Scientist: The target is a Peroxin/Ferlin domain-containing protein from Diversisporales, possibly just one domain of it.

Target sequence: MFIMDNENSESFNTIKIIRQYEASDVQSNNNAPSYKYDILYENQRGLFVMGIPKFNSKVLSPADPPPWTNIDQECSPMDIHTFQLPDPSWEWVYKEWLIDMSGDVDEEGWEYAFDFHCDNWHGCYRTFRSFVRKRRWVKLRRLKGSSNEDIPPIPSRVKKDN

Starting nanobody, numbered sequentially along the chain: QVQLQESGGGLVQAGGSLRLSCAVSGSDFIVLIMGWYRQAPGKQREFVASIWDAERTYYRDSVKGRFTISRDNAKNTVYLQMNSLKPEDTAVYYCNAIIAYPDDPDDIYDYWGQGTQVTVSS

Here is the predicted structure of the unmutated complex.
Amino acid sequence: MFIMDNENSESFNTIKIIRQYEASDVQSNNNAPSYKYDILYENQRGLFVMGIPKFNSKVLSPADPPPWTNIDQECSPMDIHTFQLPDPSWEWVYKEWLIDMSGDVDEEGWEYAFDFHCDNWHGCYRTFRSFVRKRRWVKLRRLKGSSNEDIPPIPSRVKKDN
Amino acid sequence: QVQLQESGGGLVQAGGSLRLSCAVSGSDFIVLIMGWYRQAPGKQREFVASIWDAERTYYRDSVKGRFTISRDNAKNTVYLQMNSLKPEDTAVYYCNAIIAYPDDPDDIYDYWGQGTQVTVSS
């Protein structure tokens, strides 16, 4: 009799996939990867204004991460509008930065927690539990002249501008 | 219109004290956060202290234990008590306020004062 694990619907984790591909790519290609995902986190803190929860980067505390951080949660001097390719040998695969929709996130890609140091992030606002939020942005680059060998797709969406 | 006015700067000998004040004038707003930043010549503006409410204050490590931020909500005024001043505290000190308006709850605005000079002589 087979016992079905409650295999949690472990969300497709963009970071885990990227690190697996980077490790495999380095071994196969003489330490010269041909594709790379760039990752930025957008960080916000929330306060109540007139009974409405309001999230904004301007209310981040000095103990919080800055508005933009890299995959390792370190300060990023660049955001999705200013991020540049490292040198001319690279080109972007996508036209725009995409919001990573993997994991437990809301319709706009936000995940919420009590504080930035918590392990406990969830995809919906919870009154008296959600004081910070972050969302992950991704953009894929490749070396010019690379083959069309694809990295597995990441669930993502384009942020809709009006 | 919201205006921030700093006062209390000046020249003081090392080991001395100063108290900076910053009053927020105007009407029909909610002051969320108040703070102090400083800028020495040729350097970037740096965080000094902020106060969210009476229980939540934050300080730059180099000023902890020497500087105390406080706020008087009735006057919309923030204070920075600076003790045990050092020559490296010499800078222009700027007041900052993060403000929300009741009739525009979707936007949060930051305002800055014009700055007050603090000079600490050895």

Colleague: All structures and binding outcomes here are computed predictions, and none has been measured.

Scientist: Is binding gained or reduced with I33S/D106R/D107G?

Colleague: Reduced, the prediction says, and no reliable pose emerges. In the starting design, our reference, CDR1's Ile33 rests against target Val59. In CDR3, Asp107 grazes target Lys54 and Asp106 has no steady partner. Losing hydrophobic bulk, or acidic groups near a lysine, could be responsible.

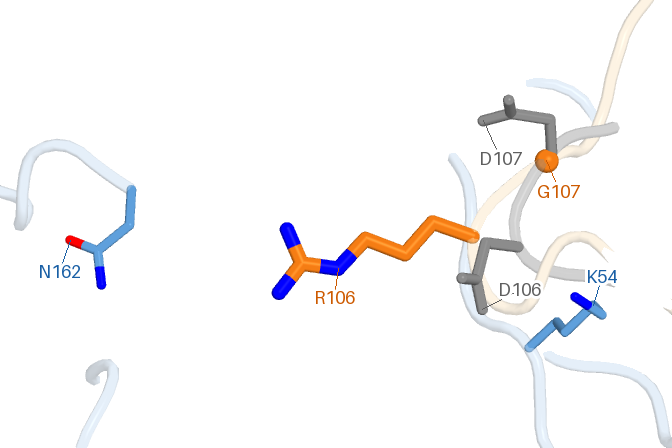
D106R/D107G with target Lys54 and Asn162; old side chains are gray, new ones orange and target residues blue. These views use one predicted model apiece and draw its polar contacts as dashes; the text follows the consensus of the predictions, so the two can differ.

Scientist: Rate Y58R/D106Q/D107E as positive, negative or null for affinity.

Colleague: Strongly negative, most likely, with no dependable pose. CDR2's Tyr58 lies against target Ser61 and Pro62. Arginine may suit that surface poorly, though the CDR3 mutations could also contribute.

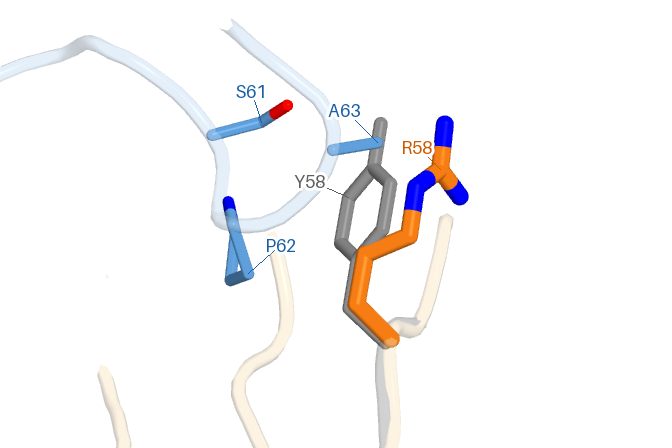
Y58R overlaid on the reference pose, with target Ser61, Pro62 and Ala63.

Scientist: Does I33L/D110W make the nanobody less effective at binding?

Colleague: Yes, far less in the model, which cannot place it confidently. Tryptophan cannot keep the salt bridge from CDR3's Asp110 to target Lys58, and leucine reshapes the contact with target Val59. Either might matter.

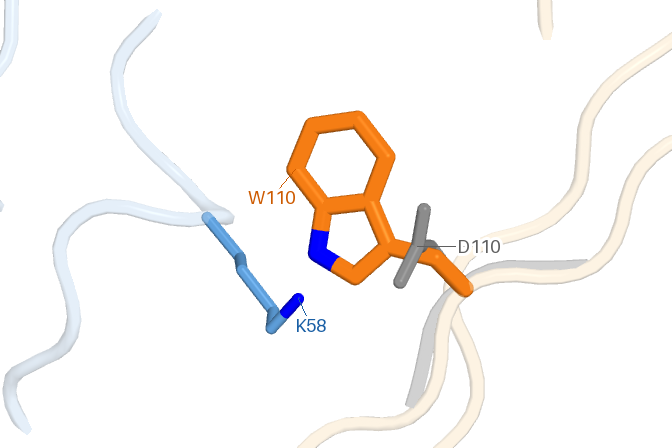
D110W overlaid on the reference pose, with target Lys58.

Scientist: What is the expected affinity change for I33Q/P102A?

Colleague: None to speak of, but the predicted pose differs. Gln33 hydrogen-bonds to the backbone of target Ile154 and Ser156, while Ala102 in CDR3 loses proline's contact with target Met50. This says little about tolerance at the original site, and the reference stays.

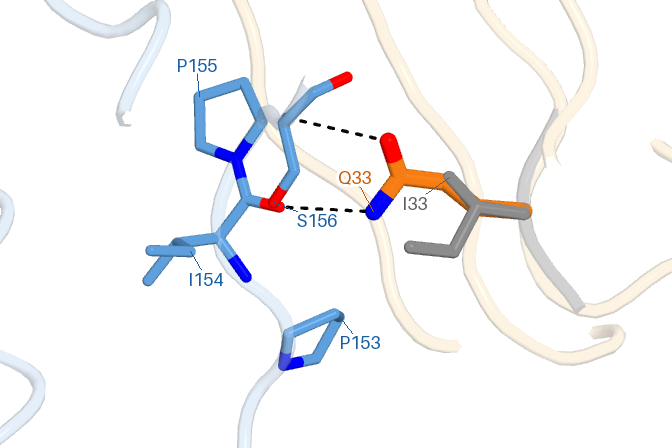
I33Q with target residues Pro153 to Ser156, the old binder overlaid on the new pose.

Scientist: Would I33V/Y58F count as affinity-maturing?

Colleague: No, predicted affinity erodes sharply and the pose becomes uncertain. Only a methylene and a hydroxyl are removed, from side chains touching target Val59, Ser61 and Pro62. The contacts don't explain so large a loss.

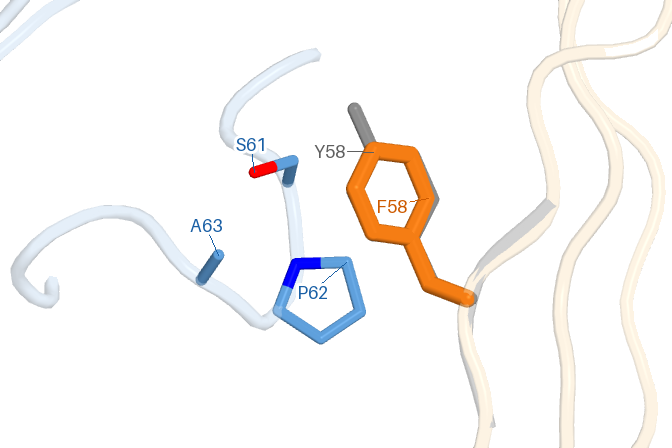
Y58F overlaid on the reference pose, with target Ser61, Pro62 and Ala63.

Scientist: Would S50L/I108E outcompete the reference?

Colleague: No, it is predicted to lose badly, without a credible pose. CDR3's Ile108 packs against target Lys54, Asn56 and Val59, where burying a carboxylate may be costly despite the lysine. CDR2's Ser50 only brushes target Pro62, but leucine's effect there can't be separated out.

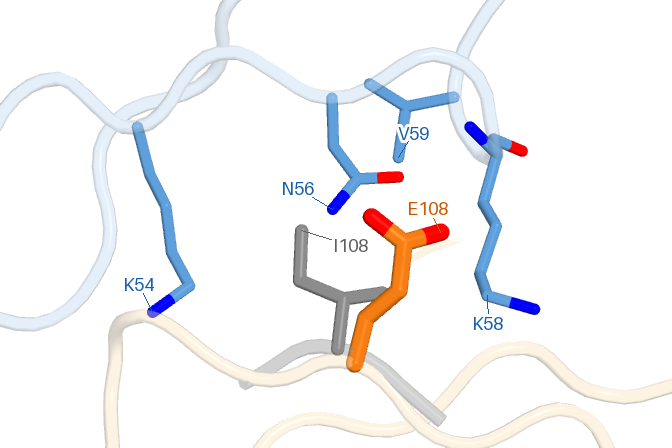
I108E overlaid on the reference pose, with target Lys54, Asn56, Lys58 and Val59.

Scientist: Is binding gained or reduced with Y58E/I108F?

Colleague: Gained, by prediction, making this the new reference. Phe108 keeps isoleucine's partners and adds target Leu47, Val49 and Lys58. The binder's Pro105 now meets target Met50, and its Asp106 forms a salt bridge with target Lys54. Glu58 only skims target Ser61, Pro62 and Ala63, so I suspect the gain comes from the ring covering hydrophobic side chains and lysine stems.

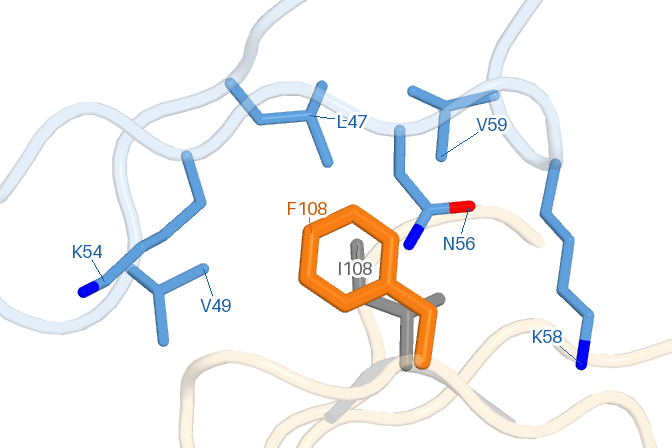
I108F with target Leu47, Val49, Lys54, Asn56, Lys58 and Val59.

Scientist: How would you rate I98L/P105S/F108L for affinity?

Colleague: Negative, most likely. In CDR3, Leu98 sits more firmly against target Lys58 and Val59 than isoleucine does. But Leu108 packs against only target Asn56, with a backbone hydrogen bond to Lys58, and Ser105 loses target Met50 and hardly reaches Lys54. The lost packing probably outweighs the gain.

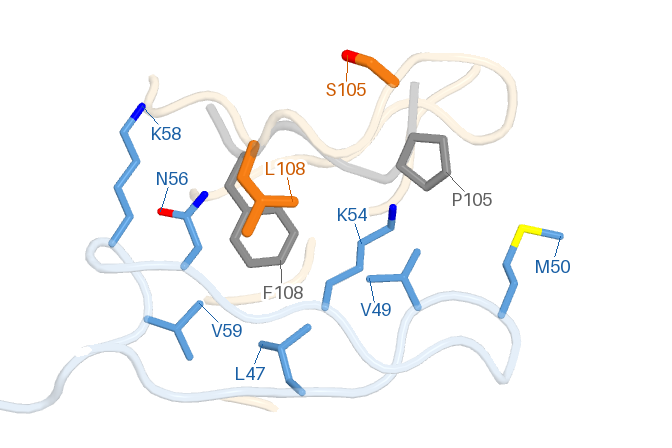
F108L/P105S with target residues including Val49, Met50, Lys54 and Asn56.

Scientist: Does P102L/P105D make the binder less effective?

Colleague: Yes, much less, as modelled, with no trustworthy pose. Both prolines touch target Met50, and Pro105 also touches target Lys54. Replacing them together may loosen CDR3 as well as disturb that packing.

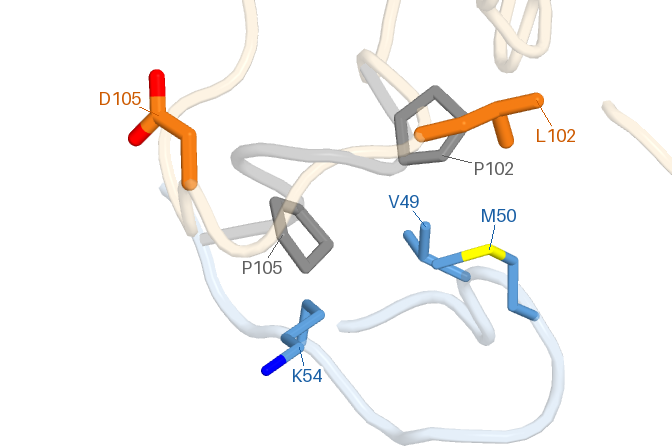
P102L/P105D overlaid on the reference pose, with target Val49, Met50 and Lys54.

Scientist: What affinity change is expected for W52Y/A54N/E58Y?

Colleague: An increase, so this becomes the reference. In CDR2, Trp52 packs against target Arg45, Leu47, Val59 and Ser61. Tyr52 keeps Leu47 and Ser61 and adds hydrogen bonds to the backbone of target Val59, Leu60 and Ser61. Restored Tyr58 again covers target Ser61 and Pro62, position 54 stays unengaged, and Phe108 loses target Leu47. Either tyrosine could account for the gain.

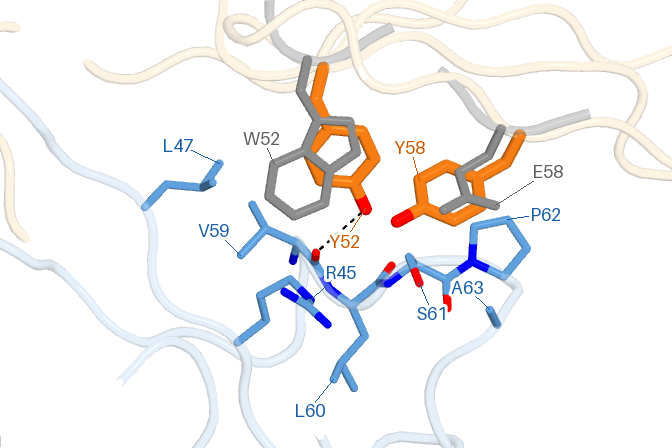
W52Y/E58Y with target residues including Leu47, Val59, Leu60, Ser61 and Pro62.

Scientist: Would S50W/R56Q mature affinity?

Colleague: No, computed affinity stays flat, and neither mutation is kept. Trp50 extends beyond serine's light touch on target Pro62, but only grazes Lys58 through Pro62. CDR2 position 56 has no steady partner either way. Bulk without close packing seems to add little.

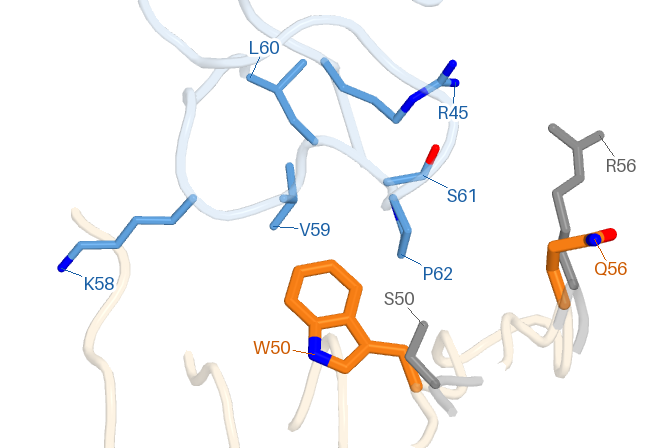
S50W/R56Q with target Arg45 and Lys58 through Pro62.

Scientist: Would P105Q/F108E outcompete the reference?

Colleague: No, it is expected to fall far behind, and its placement is unreliable. The binder gives up Pro105 against target Lys54 and the Phe108 ring against target Val49, Lys54, Asn56 and Val59. Polar replacements probably cover this patch poorly.

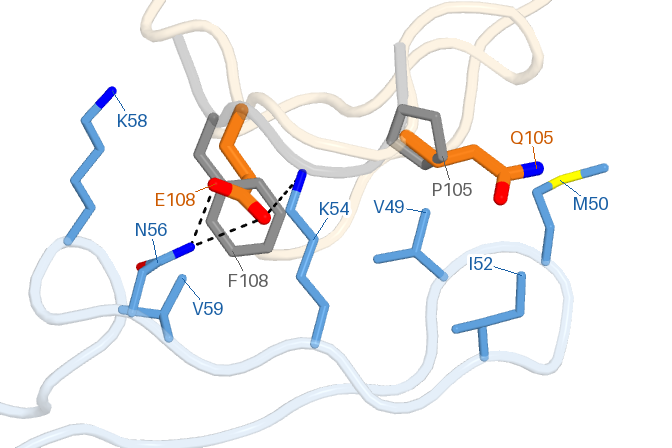
F108E/P105Q with target residues including Val49, Lys54, Asn56 and Val59.

Scientist: Is binding gained or reduced with L32F/Y52L?

Colleague: Greatly reduced in the prediction, with no convincing pose. Leucine lacks the hydroxyl Tyr52 offers the target backbone. CDR1's Leu32 also touches target Leu47, where phenylalanine might crowd the interface.

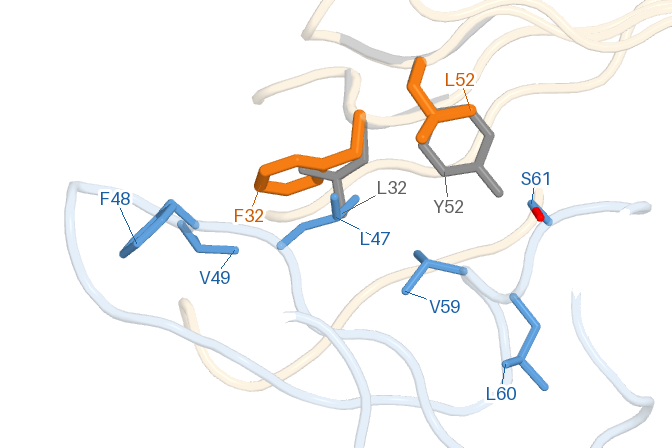
Y52L/L32F overlaid on the reference pose, with target residues including Leu47, Val59, Leu60 and Ser61.

Scientist: Is I30Y/I33V/F108E positive, negative or null for affinity?

Colleague: Strongly negative, most likely, and the pose is again unsettled. In CDR1, Ile30 lightly touches target Val49 and Met50, and Ile33 rests on target Val59. Glu108 has now appeared in three steps with large predicted losses, making it the main suspect, though it never appears alone.

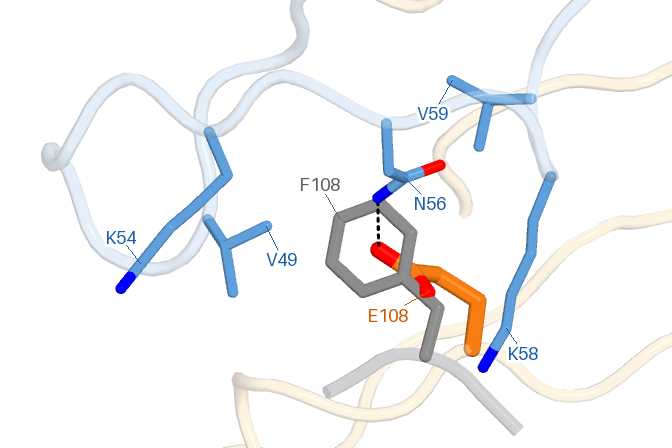
F108E with target Val49, Lys54, Asn56, Lys58 and Val59.

Scientist: Does I33V/D53S make the binder less effective?

Colleague: No, it is predicted to be more effective, and becomes the reference. Val33 still packs against target Val59, which Tyr52 now packs against too. CDR2 position 53 shifts its faint contact from target Phe48 to Leu47. Smaller side chains, or one less charge beside hydrophobic residues, may let the loops settle closer. Valine at 33 is evidently acceptable in this setting.

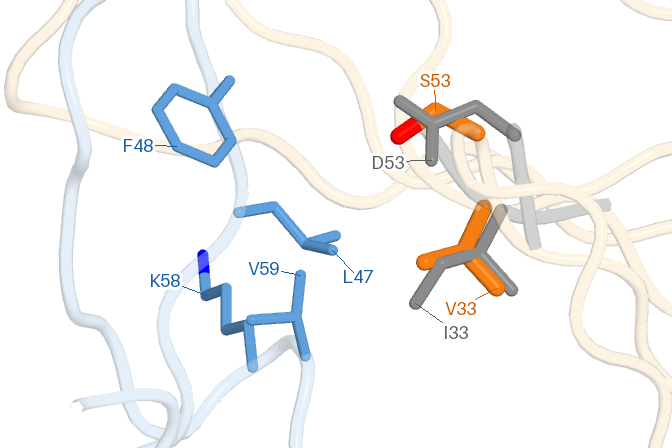
I33V/D53S with target Leu47, Phe48, Lys58 and Val59.

Scientist: What is the expected affinity change for D28G/Y101F/D110E?

Colleague: Essentially none, so the reference holds. Binder positions 28 and 101 have no steady partners before or after. Asp110 by now only brushes target Lys58, and glutamate loses even that, while the binder's Ile98 gains packing against target Val59. The starting salt bridge appears dispensable here.

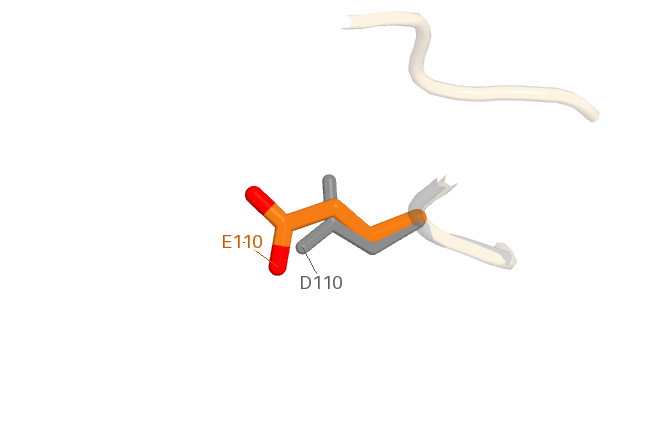
D110E, with no target residue close enough to be drawn.

Scientist: Would P102E/D110E be affinity-maturing?

Colleague: No, predicted affinity stays level. Glu102 packs against target Met50 as proline does, presumably through its carbon chain, and Glu110 again loses target Lys58. The binder's Ile30 gains packing against target Val49, while Pro105 loses its packing against target Lys54. Neither mutation is kept.

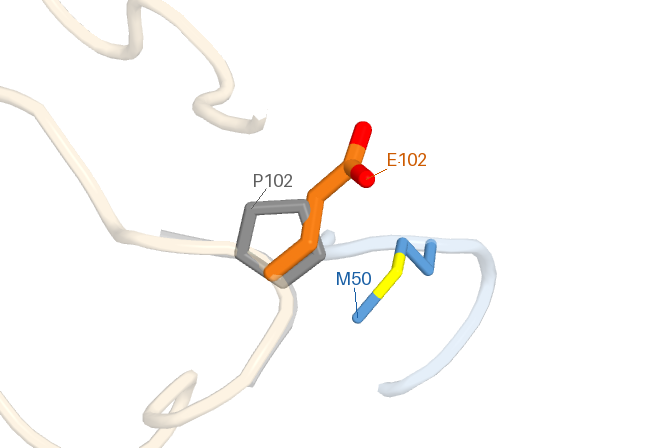
P102E with target Met50.

Scientist: Which design is best overall?

Colleague: The reference from the I33V/D53S step, carrying I33V/W52Y/D53S/A54N/I108F relative to the start. It is predicted to bind far better than the starting nanobody, though its modelled interface is only moderately confident.

Final sequence: QVQLQESGGGLVQAGGSLRLSCAVSGSDFIVLVMGWYRQAPGKQREFVASIYSNERTYYRDSVKGRFTISRDNAKNTVYLQMNSLKPEDTAVYYCNAIIAYPDDPDDFYDYWGQGTQVTVSS

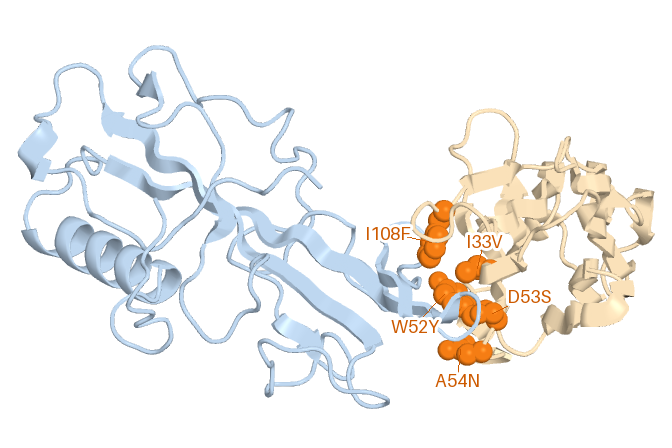
The final complex, with the target pale blue, the binder pale orange and side chains that differ from the start as orange spheres.

Scientist: What does this target want from a binder?

Colleague: The predictions favor two aromatic anchors: Phe108 across target Val49, Lys54, Asn56, Lys58 and Val59, and Tyr52 against target Leu47, hydrogen-bonding to the backbone of Val59 through Ser61. Binder Tyr58 and framework Phe47 cover target Pro62, and a compact Val33 meets target Val59. Nonpolar binder residues Ile30, Leu32, Ala100, Pro102 and Pro105 surround target Val49 and Met50, while Asp106 pairs with target Lys54.

They disfavor designs with glutamate or leucine at binder position 108, leucine at 52, or polar replacements for Pro105, whereas 102 accepts glutamate. Every step combines mutations, so these preferences remain inferences.